Shaping a minibinder for a ribonuclease P protein

A phenylalanine on one of the target's helices lies beside an isoleucine on a neighbouring strand, making a greasy patch bordered by arginines and lysines. The target is the protein component of ribonuclease P from Actinomycetota, and the binder has 93 residues.

Target sequence: MLIPVLPAKNRLRTSKDFALTTKTGVRATSLSLVVYLKTNVNGSSAPRIGLIVNKSVGGSVVRHRVSRQLRHLISAHIQNLPLNSQLVIRVLRNQPNFDAELNDLMPKVLSKTAVSA

Starting binder: QLIEVKDVNITLDRKTGEVNIEIIKKDGSKIILSDSLDPSLVSPSPKFSSEFQKAFYALIEKRLSKYLSEEDIDNYVFLFFFQNGGDYDLDID

A model of the two together, with the target as the first chain:
Amino acid sequence: MLIPVLPAKNRLRTSKDFALTTKTGVRATSLSLVVYLKTNVNGSSAPRIGLIVNKSVGGSVVRHRVSRQLRHLISAHIQNLPLNSQLVIRVLRNQPNFDAELNDLMPKVLSKTAVSA
Amino acid sequence: QLIEVKDVNITLDRKTGEVNIEIIKKDGSKIILSDSLDPSLVSPSPKFSSEFQKAFYALIEKRLSKYLSEEDIDNYVFLFFFQNGGDYDLDID
């Protein structure tokens, strides 16, 4: 059986949802990435993930490769995301250490959504 | 000290280069700021040159740095460009 790295049920679908998540979600920033997390989103049961890649990151081939790398890396984090959540990863620049940056940022955004006091 | 805000609205008049910033505080009160960029930097098309983007960011940072963190300023500038035709690839299938 062939399963996509990021199945359709886990993909953010509309620019409106990207804008909502980036405006109202909690966020954490590293050298190359900004990660946004919006929780308690109506109309969603599985977590949904989207990527934003600025065209200044590189040419079309580079941007496609960056997107593929990040979809692969984020698959390891999906099980840690709450139901009814939306995650956006914004790429600020291309670099080889996305895995390390993502491993740093994911706990930070999750802890910010857990803080209620 | 930095303030807590409900929202920040940034507008640009593409003909004049006028930039208006409305900071809406959590209590609903507002701070209104205005400034301008050289209109020759502003393209008539929906896309913005990299020269304009750098100048716009510098202007917004200048006006907002006493109110907001650098991280918040970056995000509001990003939202302006994202919503106004900036060059971003969205991973939508």
């Amino acid at each position: 059986m062939l399963i996509p790295v990021l199945p359709a049920k886990n993909r953010l679908r509309t620019s409106k949802d990207f804008a909502l998540t980036t405006k109202t979600g909690v966020r954490a920033t590293s050298l190359s990435l900004v990660v946004y997390l919006k929780t308690n989103v109506n109309g969603s049961s599985a977590p949904r993930i989207g990527l934003i890649v600025n065209k200044s990151v590189g040419g079309s081939v580079v941007r496609h490769r960056v997107s593929r790398q990040l979809r692969h890396l984020i698959s390891a984090h999906i099980q840690n995301l709450p139901l009814n959540s939306q995650l956006v990863i914004r790429v600020l620049r291309n670099q080889p250490n996305f895995d390390a940056e993502l491993n740093d940022l994911m706990p930070k955004v999750l802890s910010k959504t857990a803080v209620s006091a | 000290q930095l303030i807590e805000v409900k929202d920040v609205n940034i507008t640009l008049d593409r003909k004049t280069g006028e930039v208006n910033i409305e900071i809406i505080k959590k209590d609903g009160s507002k701070i209104i700021l205005s400034d301008s960029l050289d209109p020759s930097l502003v393209s008539p098309s929906p896309k913005f040159s990299s020269e304009f983007q750098k100048a716009f960011y510098a202007l917004i940072e200048k006006r907002l740095s006493k109110y907001l963190s650098e991280e918040d300023i970056d995000n509001y500038v990003f939202l302006f460009f994202f919503q106004n035709g900036g060059d971003y690839d969205l991973d939508i299938d």

All structures and changes in binding here are computed, and none has been confirmed by measurement. Every mutation is in the binder, and each mutant is compared with the reference, the best design so far.

1. Take valine in place of Ile3, lysine in place of Pro46, histidine in place of Asn75 and leucine in place of Phe82. Is the effect enhancing, neutral or detrimental? Prediction: neutral, so the starting design remains the reference. The first two are loop positions without steady target contact. On the binder's second helix, His75 still touches target Arg27 but lacks asparagine's hydrogen bonds to Thr22 and Tyr36. Leu82 keeps target Ala19 but loses Phe18 and Ile52. Salt bridges to target Lys23 and Arg27 also go, and the contacts don't explain why these losses cost so little.

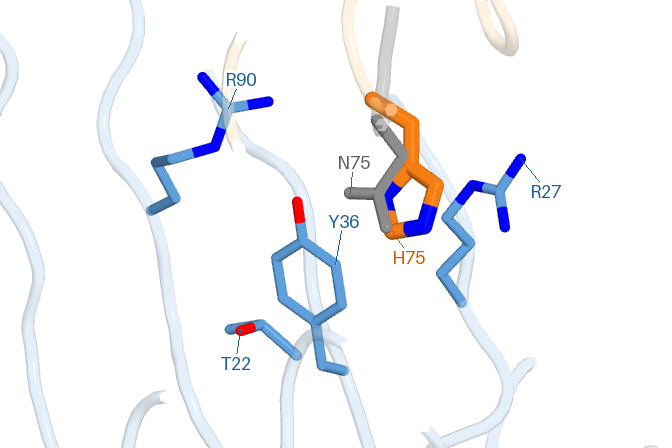
Histidine in place of Asn75 near target Thr22, Arg27 and Tyr36, with the old side chain gray, the new orange and the target blue. The close-ups each come from a single predicted structure, whose polar contacts are dashed; only those that persist from model to model count as bonds in the text.

2. Suppose someone puts glutamine in place of Asp87, in the binder's tail. Is that an upgrade? Prediction: no, a downgrade. Aspartate rests against target Lys55 and shares a backbone hydrogen bond with it, whereas glutamine only grazes Asn54 and Lys55. The looser hold may explain the drop in this setting.

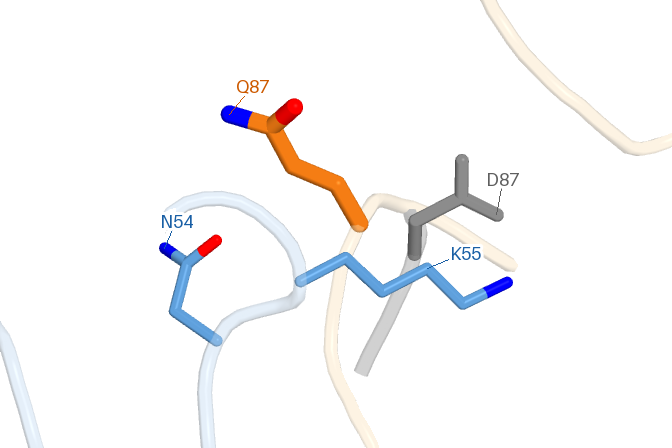
Glutamine in place of Asp87, beside target Asn54 and Lys55.

3. We need a binder at least as good as the reference. Does one with methionine in place of Glu71, isoleucine in place of Phe78, glutamate in place of Asp89 and serine in place of Asp91 clear that bar? Prediction: no, it falls far short. No reliable pose emerges, so we can only consider what is replaced. From the second helix, Glu71 bonds to target Arg27 and Thr29, while Phe78 lies against Thr22, Ile52 and Arg90. The tail aspartates pair with target Arg63 and Arg71. Any of these mutations could be responsible.

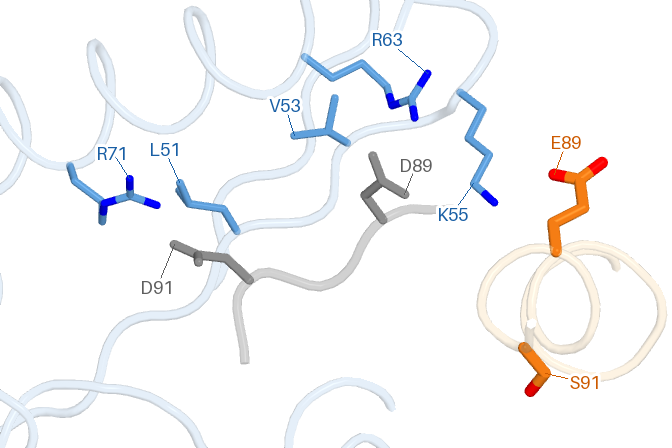
Glutamate at 89 and serine at 91, overlaid on the reference pose near target Leu51, Val53, Arg63 and Arg71.

4. Are proline in place of Phe78, isoleucine in place of Leu79, leucine in place of Phe82 and glutamate in place of Asp93 together harmful or helpful? Prediction: very harmful, apparently. The complex becomes uncertain. The first three form the second helix's nonpolar face, and terminal Asp93 pairs with target Arg11. Helix-breaking proline is a natural suspect, though it is not tested alone.

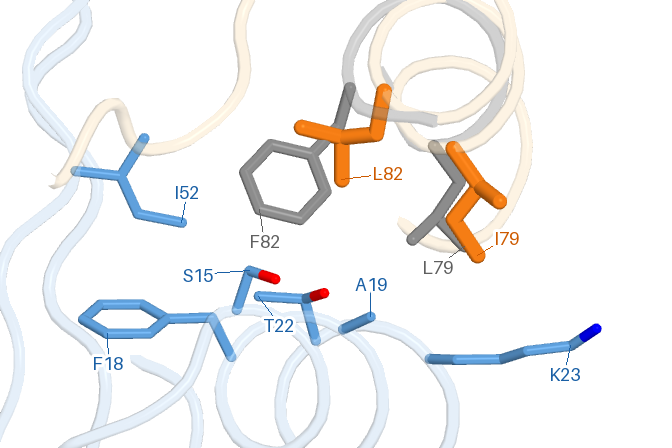
Leucine at 82 and isoleucine at 79, overlaid on the reference pose near target Phe18, Ala19, Thr22 and Lys23.

5. Does arginine in place of Leu79 compromise binding? Prediction: yes, severely. This single mutation leaves no dependable pose. Leucine nestles against target Thr22 and Lys23, so arginine probably spoils a nonpolar fit while bringing positive charge to an already positive surface.

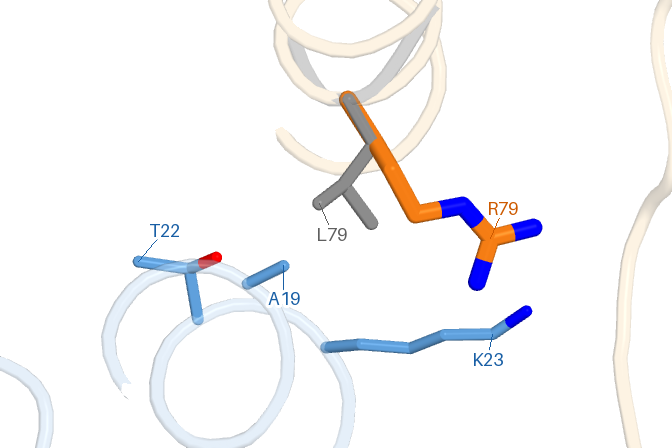
Arginine in place of Leu79, overlaid on the reference pose near target Ala19, Thr22 and Lys23.

6. How would you classify leucine in place of Tyr88, in the tail: enhancing, neutral or detrimental? Prediction: detrimental. Tyrosine covers target Ile52 and Asn54, while leucine makes no lasting contact, and binder Asn75 loses its hydrogen bond to target Thr22. The ring's reach seems to matter more than greasiness alone.

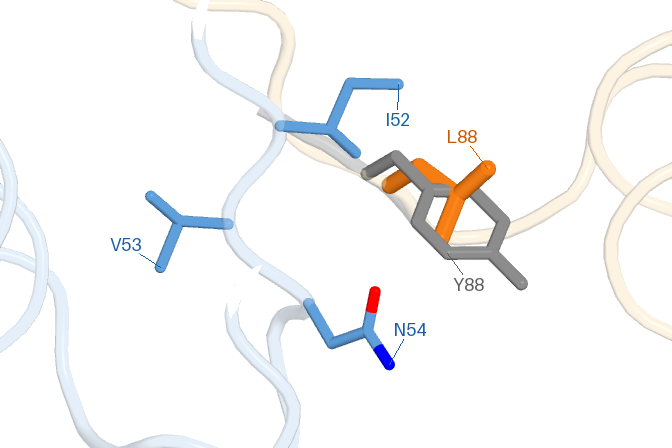
Leucine in place of Tyr88, near target Ile52, Val53 and Asn54.

7. Suppose we try lysine in place of Arg14, lysine in place of Pro39, glutamate in place of Asp72 and isoleucine in place of Phe82. An upgrade? Prediction: no, a steep downgrade. The binder finds no convincing placement. The first two are loop residues with no steady target contact, but Asp72 pairs with target Arg27 and Phe82 covers Phe18, Ala19 and Ile52. Since a mutant with leucine at 82 holds its own, losing that ring may not be the whole explanation.

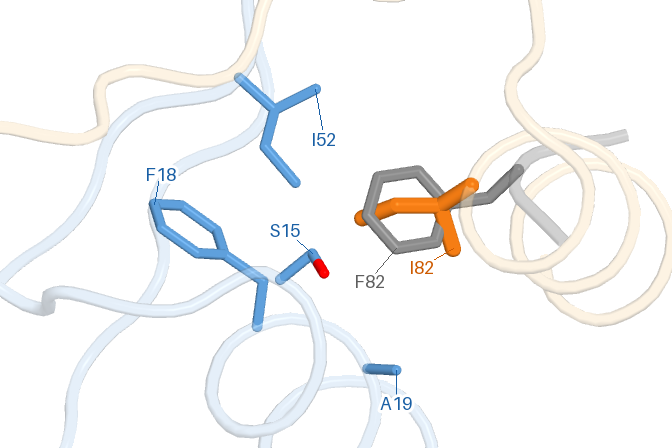
Isoleucine in place of Phe82, near target Phe18, Ala19 and Ile52.

8. Does phenylalanine in place of Asp72, on the second helix, at least match the reference? Prediction: no, it falls short. The ring leans on target Arg27, but aspartate's salt bridge is gone. Packing appears to be a poor trade for charge pairing here.

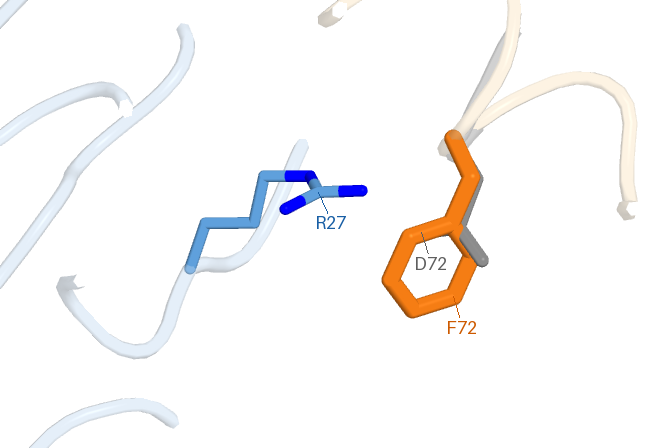
Phenylalanine in place of Asp72, beside target Arg27.

9. Consider arginine in place of Asp7, glutamine in place of Glu71, glutamine in place of Leu90 and glutamate in place of Asp93. Harmful or helpful? Prediction: very harmful, apparently. No pose can be trusted. Asp7, on the first strand, and Glu71 give up charges that pair with target Lys23 and Arg27. In the tail, a polar side chain replaces the leucine seated on target Ser15, Phe18 and Ile52. Burying glutamine there could be costly, but the blame cannot be divided.

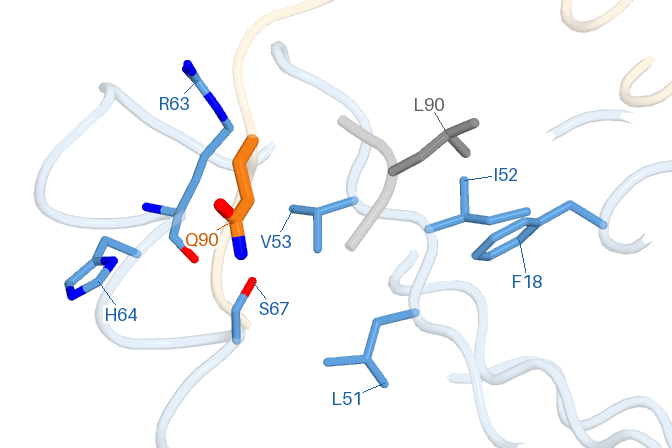
Glutamine in place of Leu90, overlaid on the reference pose near target Phe18, Leu51 and Ile52.

10. Does histidine in place of Asn75, on its own, compromise binding? Prediction: it doesn't; it strengthens it, and this mutant becomes the reference. Asparagine hydrogen-bonds to target Tyr36 and the Thr22 backbone. Histidine bonds to Tyr36 and Arg27 instead, and packs against both. A flat, polar ring plausibly suits these neighbours, although binder Asp7 and Glu71 lose their salt bridges. In the first mutant, the accompanying mutations may mask this benefit.

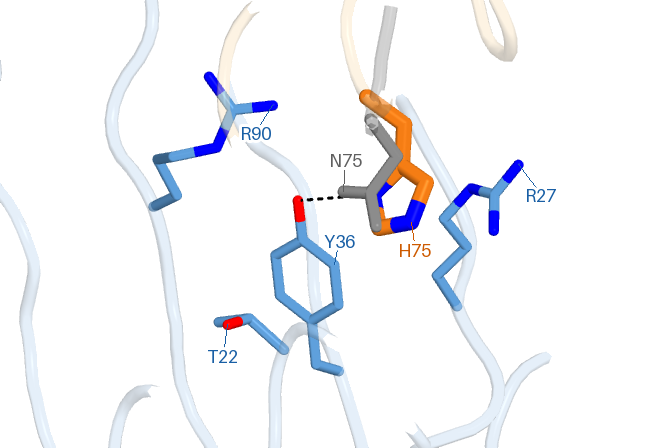
Histidine in place of Asn75, among target Thr22, Arg27, Tyr36 and Arg90.

11. Is valine in place of Leu37 enhancing, neutral or detrimental? Prediction: neutral, and the reference stands. Neither side chain at this loop position keeps contact with the target, so the interface presumably has little to notice.

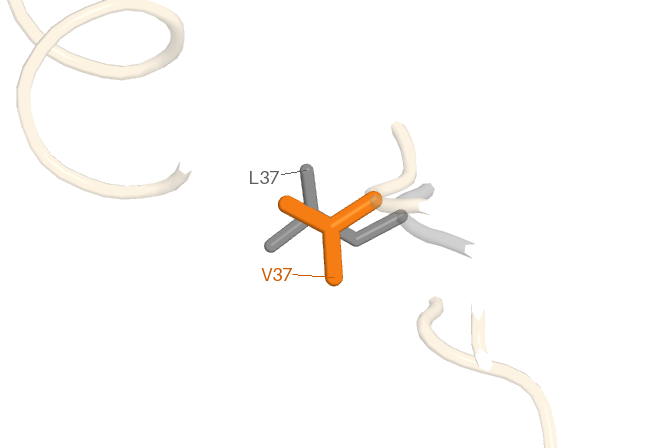
Valine in place of Leu37, with no target residue near enough to draw.

12. Suppose someone swaps in histidine in place of Glu71, tryptophan in place of Phe78, methionine in place of Leu79 and glutamate in place of Asp89. Is that an upgrade? Prediction: no, a large downgrade. The binding pose is unresolved. Glu71 now only rests on target Thr29, but Phe78 and Leu79 share Thr22, and Asp89 pairs with Arg63. The last three mutations preserve chemical character, so size and shape may matter, though none is isolated.

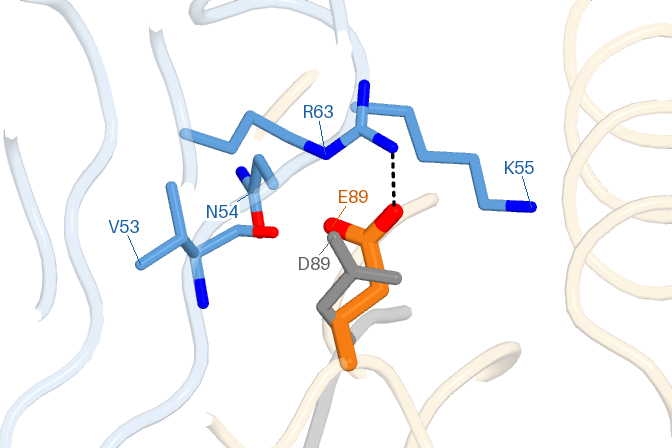
Glutamate in place of Asp89, near target Val53, Lys55 and Arg63.

13. With glutamine in place of Phe78, histidine in place of Phe82, tyrosine in place of Leu90 and leucine in place of Asp91, is the binder at least as good as the reference? Prediction: no, it falls well short. No credible complex forms in the model. All three nonpolar residues around target Phe18 and Ile52 gain polar groups, and position 91 loses the charge that pairs with target Arg71. Either kind of change could contribute.

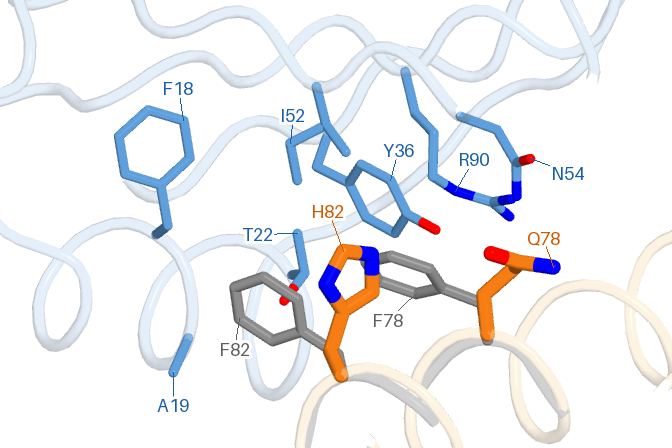
Glutamine at 78 and histidine at 82, overlaid on the reference pose near target Phe18, Thr22 and Ile52.

14. What about isoleucine in place of Phe78, glycine in place of Asp87, asparagine in place of Asp89 and glycine in place of Asp91: harmful or helpful? Prediction: very harmful, apparently. The binder's position is left in doubt. In the reference, these aspartates pair with target Lys55, Arg63 and Arg71 respectively. Removing their charges and adding flexible glycines may free the tail, while the helix also loses a ring.

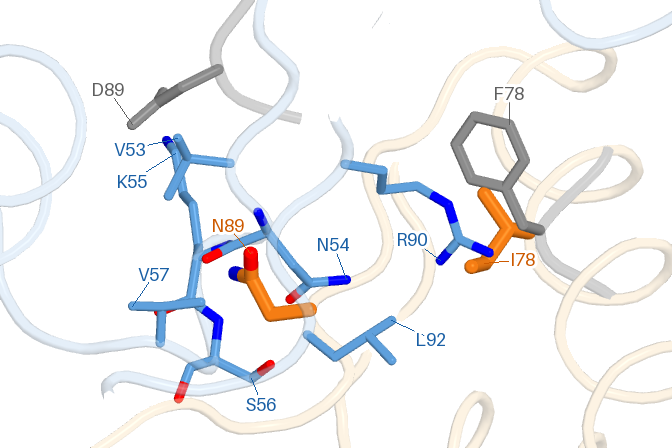
Asparagine at 89 and isoleucine at 78, overlaid on the reference pose near target Val53, Lys55 and Arg90.

15. Do aspartate in place of Glu4, leucine in place of Ser50, leucine in place of Phe81 and glutamine in place of Asp87 compromise binding? Prediction: they don't; they strengthen it, and all four enter the reference. Loop position 4 and helical position 81 have no steady target contact before or after. Leu50, on the first helix, newly brushes target Lys55, and Gln87 packs against that lysine without aspartate's salt bridge. Binder Phe82 regains target Ile52, while His75 leaves Tyr36. These small shifts don't clearly explain the gain. Glutamine at 87 fares worse alone in the starting design, so its context probably matters.

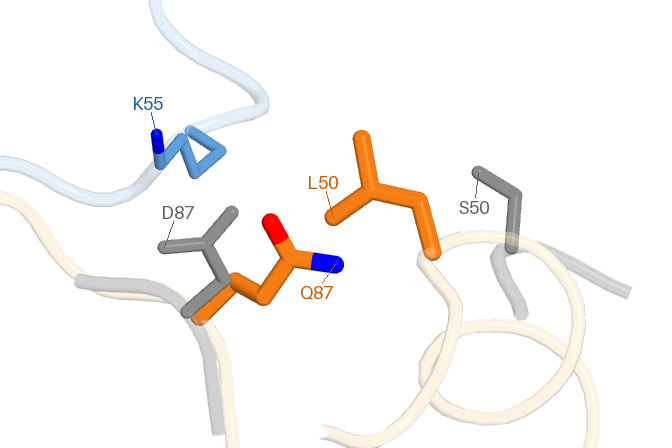
Glutamine in place of Asp87 and leucine in place of Ser50, beside target Lys55.

16. How would you classify glutamate in place of His75, tyrosine in place of Phe82, glutamate in place of Gln83 and tyrosine in place of Asp89? Prediction: strongly detrimental. No pose is secure. In the reference, His75 rests on target Arg27, Phe82 covers the greasy patch, and Gln83 just reaches target Lys23. Asp89 now pairs with both Lys55 and Arg63 of the target, so its loss is a plausible but unproven cause.

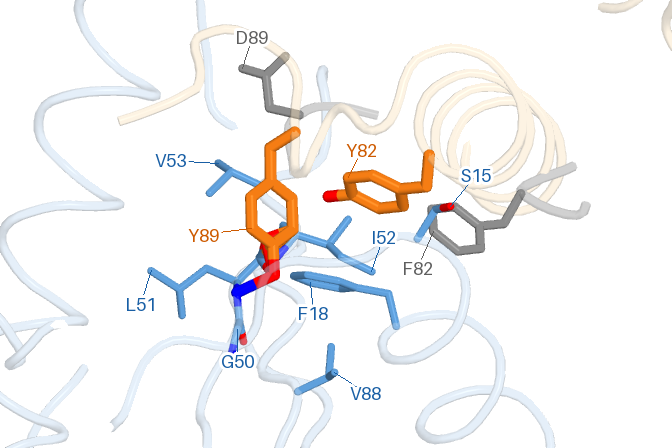
Tyrosines in place of Asp89 and Phe82, near target Phe18, Ile52 and Val53.

The best design by prediction is mutant 15, which carries Asp4, Leu50, His75, Leu81 and Gln87. It surpasses the starting design, and its interface is modelled with confidence.

Final binder: QLIDVKDVNITLDRKTGEVNIEIIKKDGSKIILSDSLDPSLVSPSPKFSLEFQKAFYALIEKRLSKYLSEEDIDHYVFLFLFQNGGQYDLDID

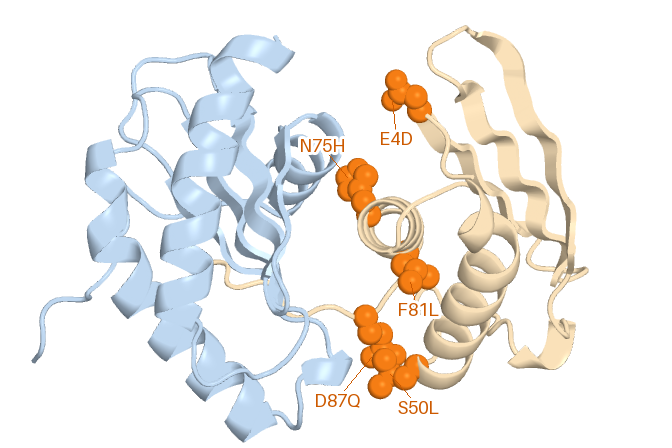
The final complex, with the target pale blue, the binder pale orange and the side chains that differ from the start as orange spheres.

What does this target want? The predictions favor a nonpolar centre, with binder Phe78, Leu79, Phe82, Leu90 and Ile92 covering the surface around target Phe18, Thr22 and Ile52. They favor an aromatic ring at binder position 88 and histidine at 75, against target Arg27.

Around that centre they favor acids: binder Asp72, Asp74, Asp89, Asp91 and Asp93 meet target Arg27, Arg90, Arg63, Arg71 and Arg11 respectively. The tail also makes backbone hydrogen bonds to target Leu51 and Val53.

Single mutations argue against arginine at binder position 79, leucine at 88 and phenylalanine at 72, while glutamine at 87 seems to depend on its setting. The evidence for the other interface positions comes from modelled contacts and combined mutations, which counsel against disturbing several central residues or tail acids at once.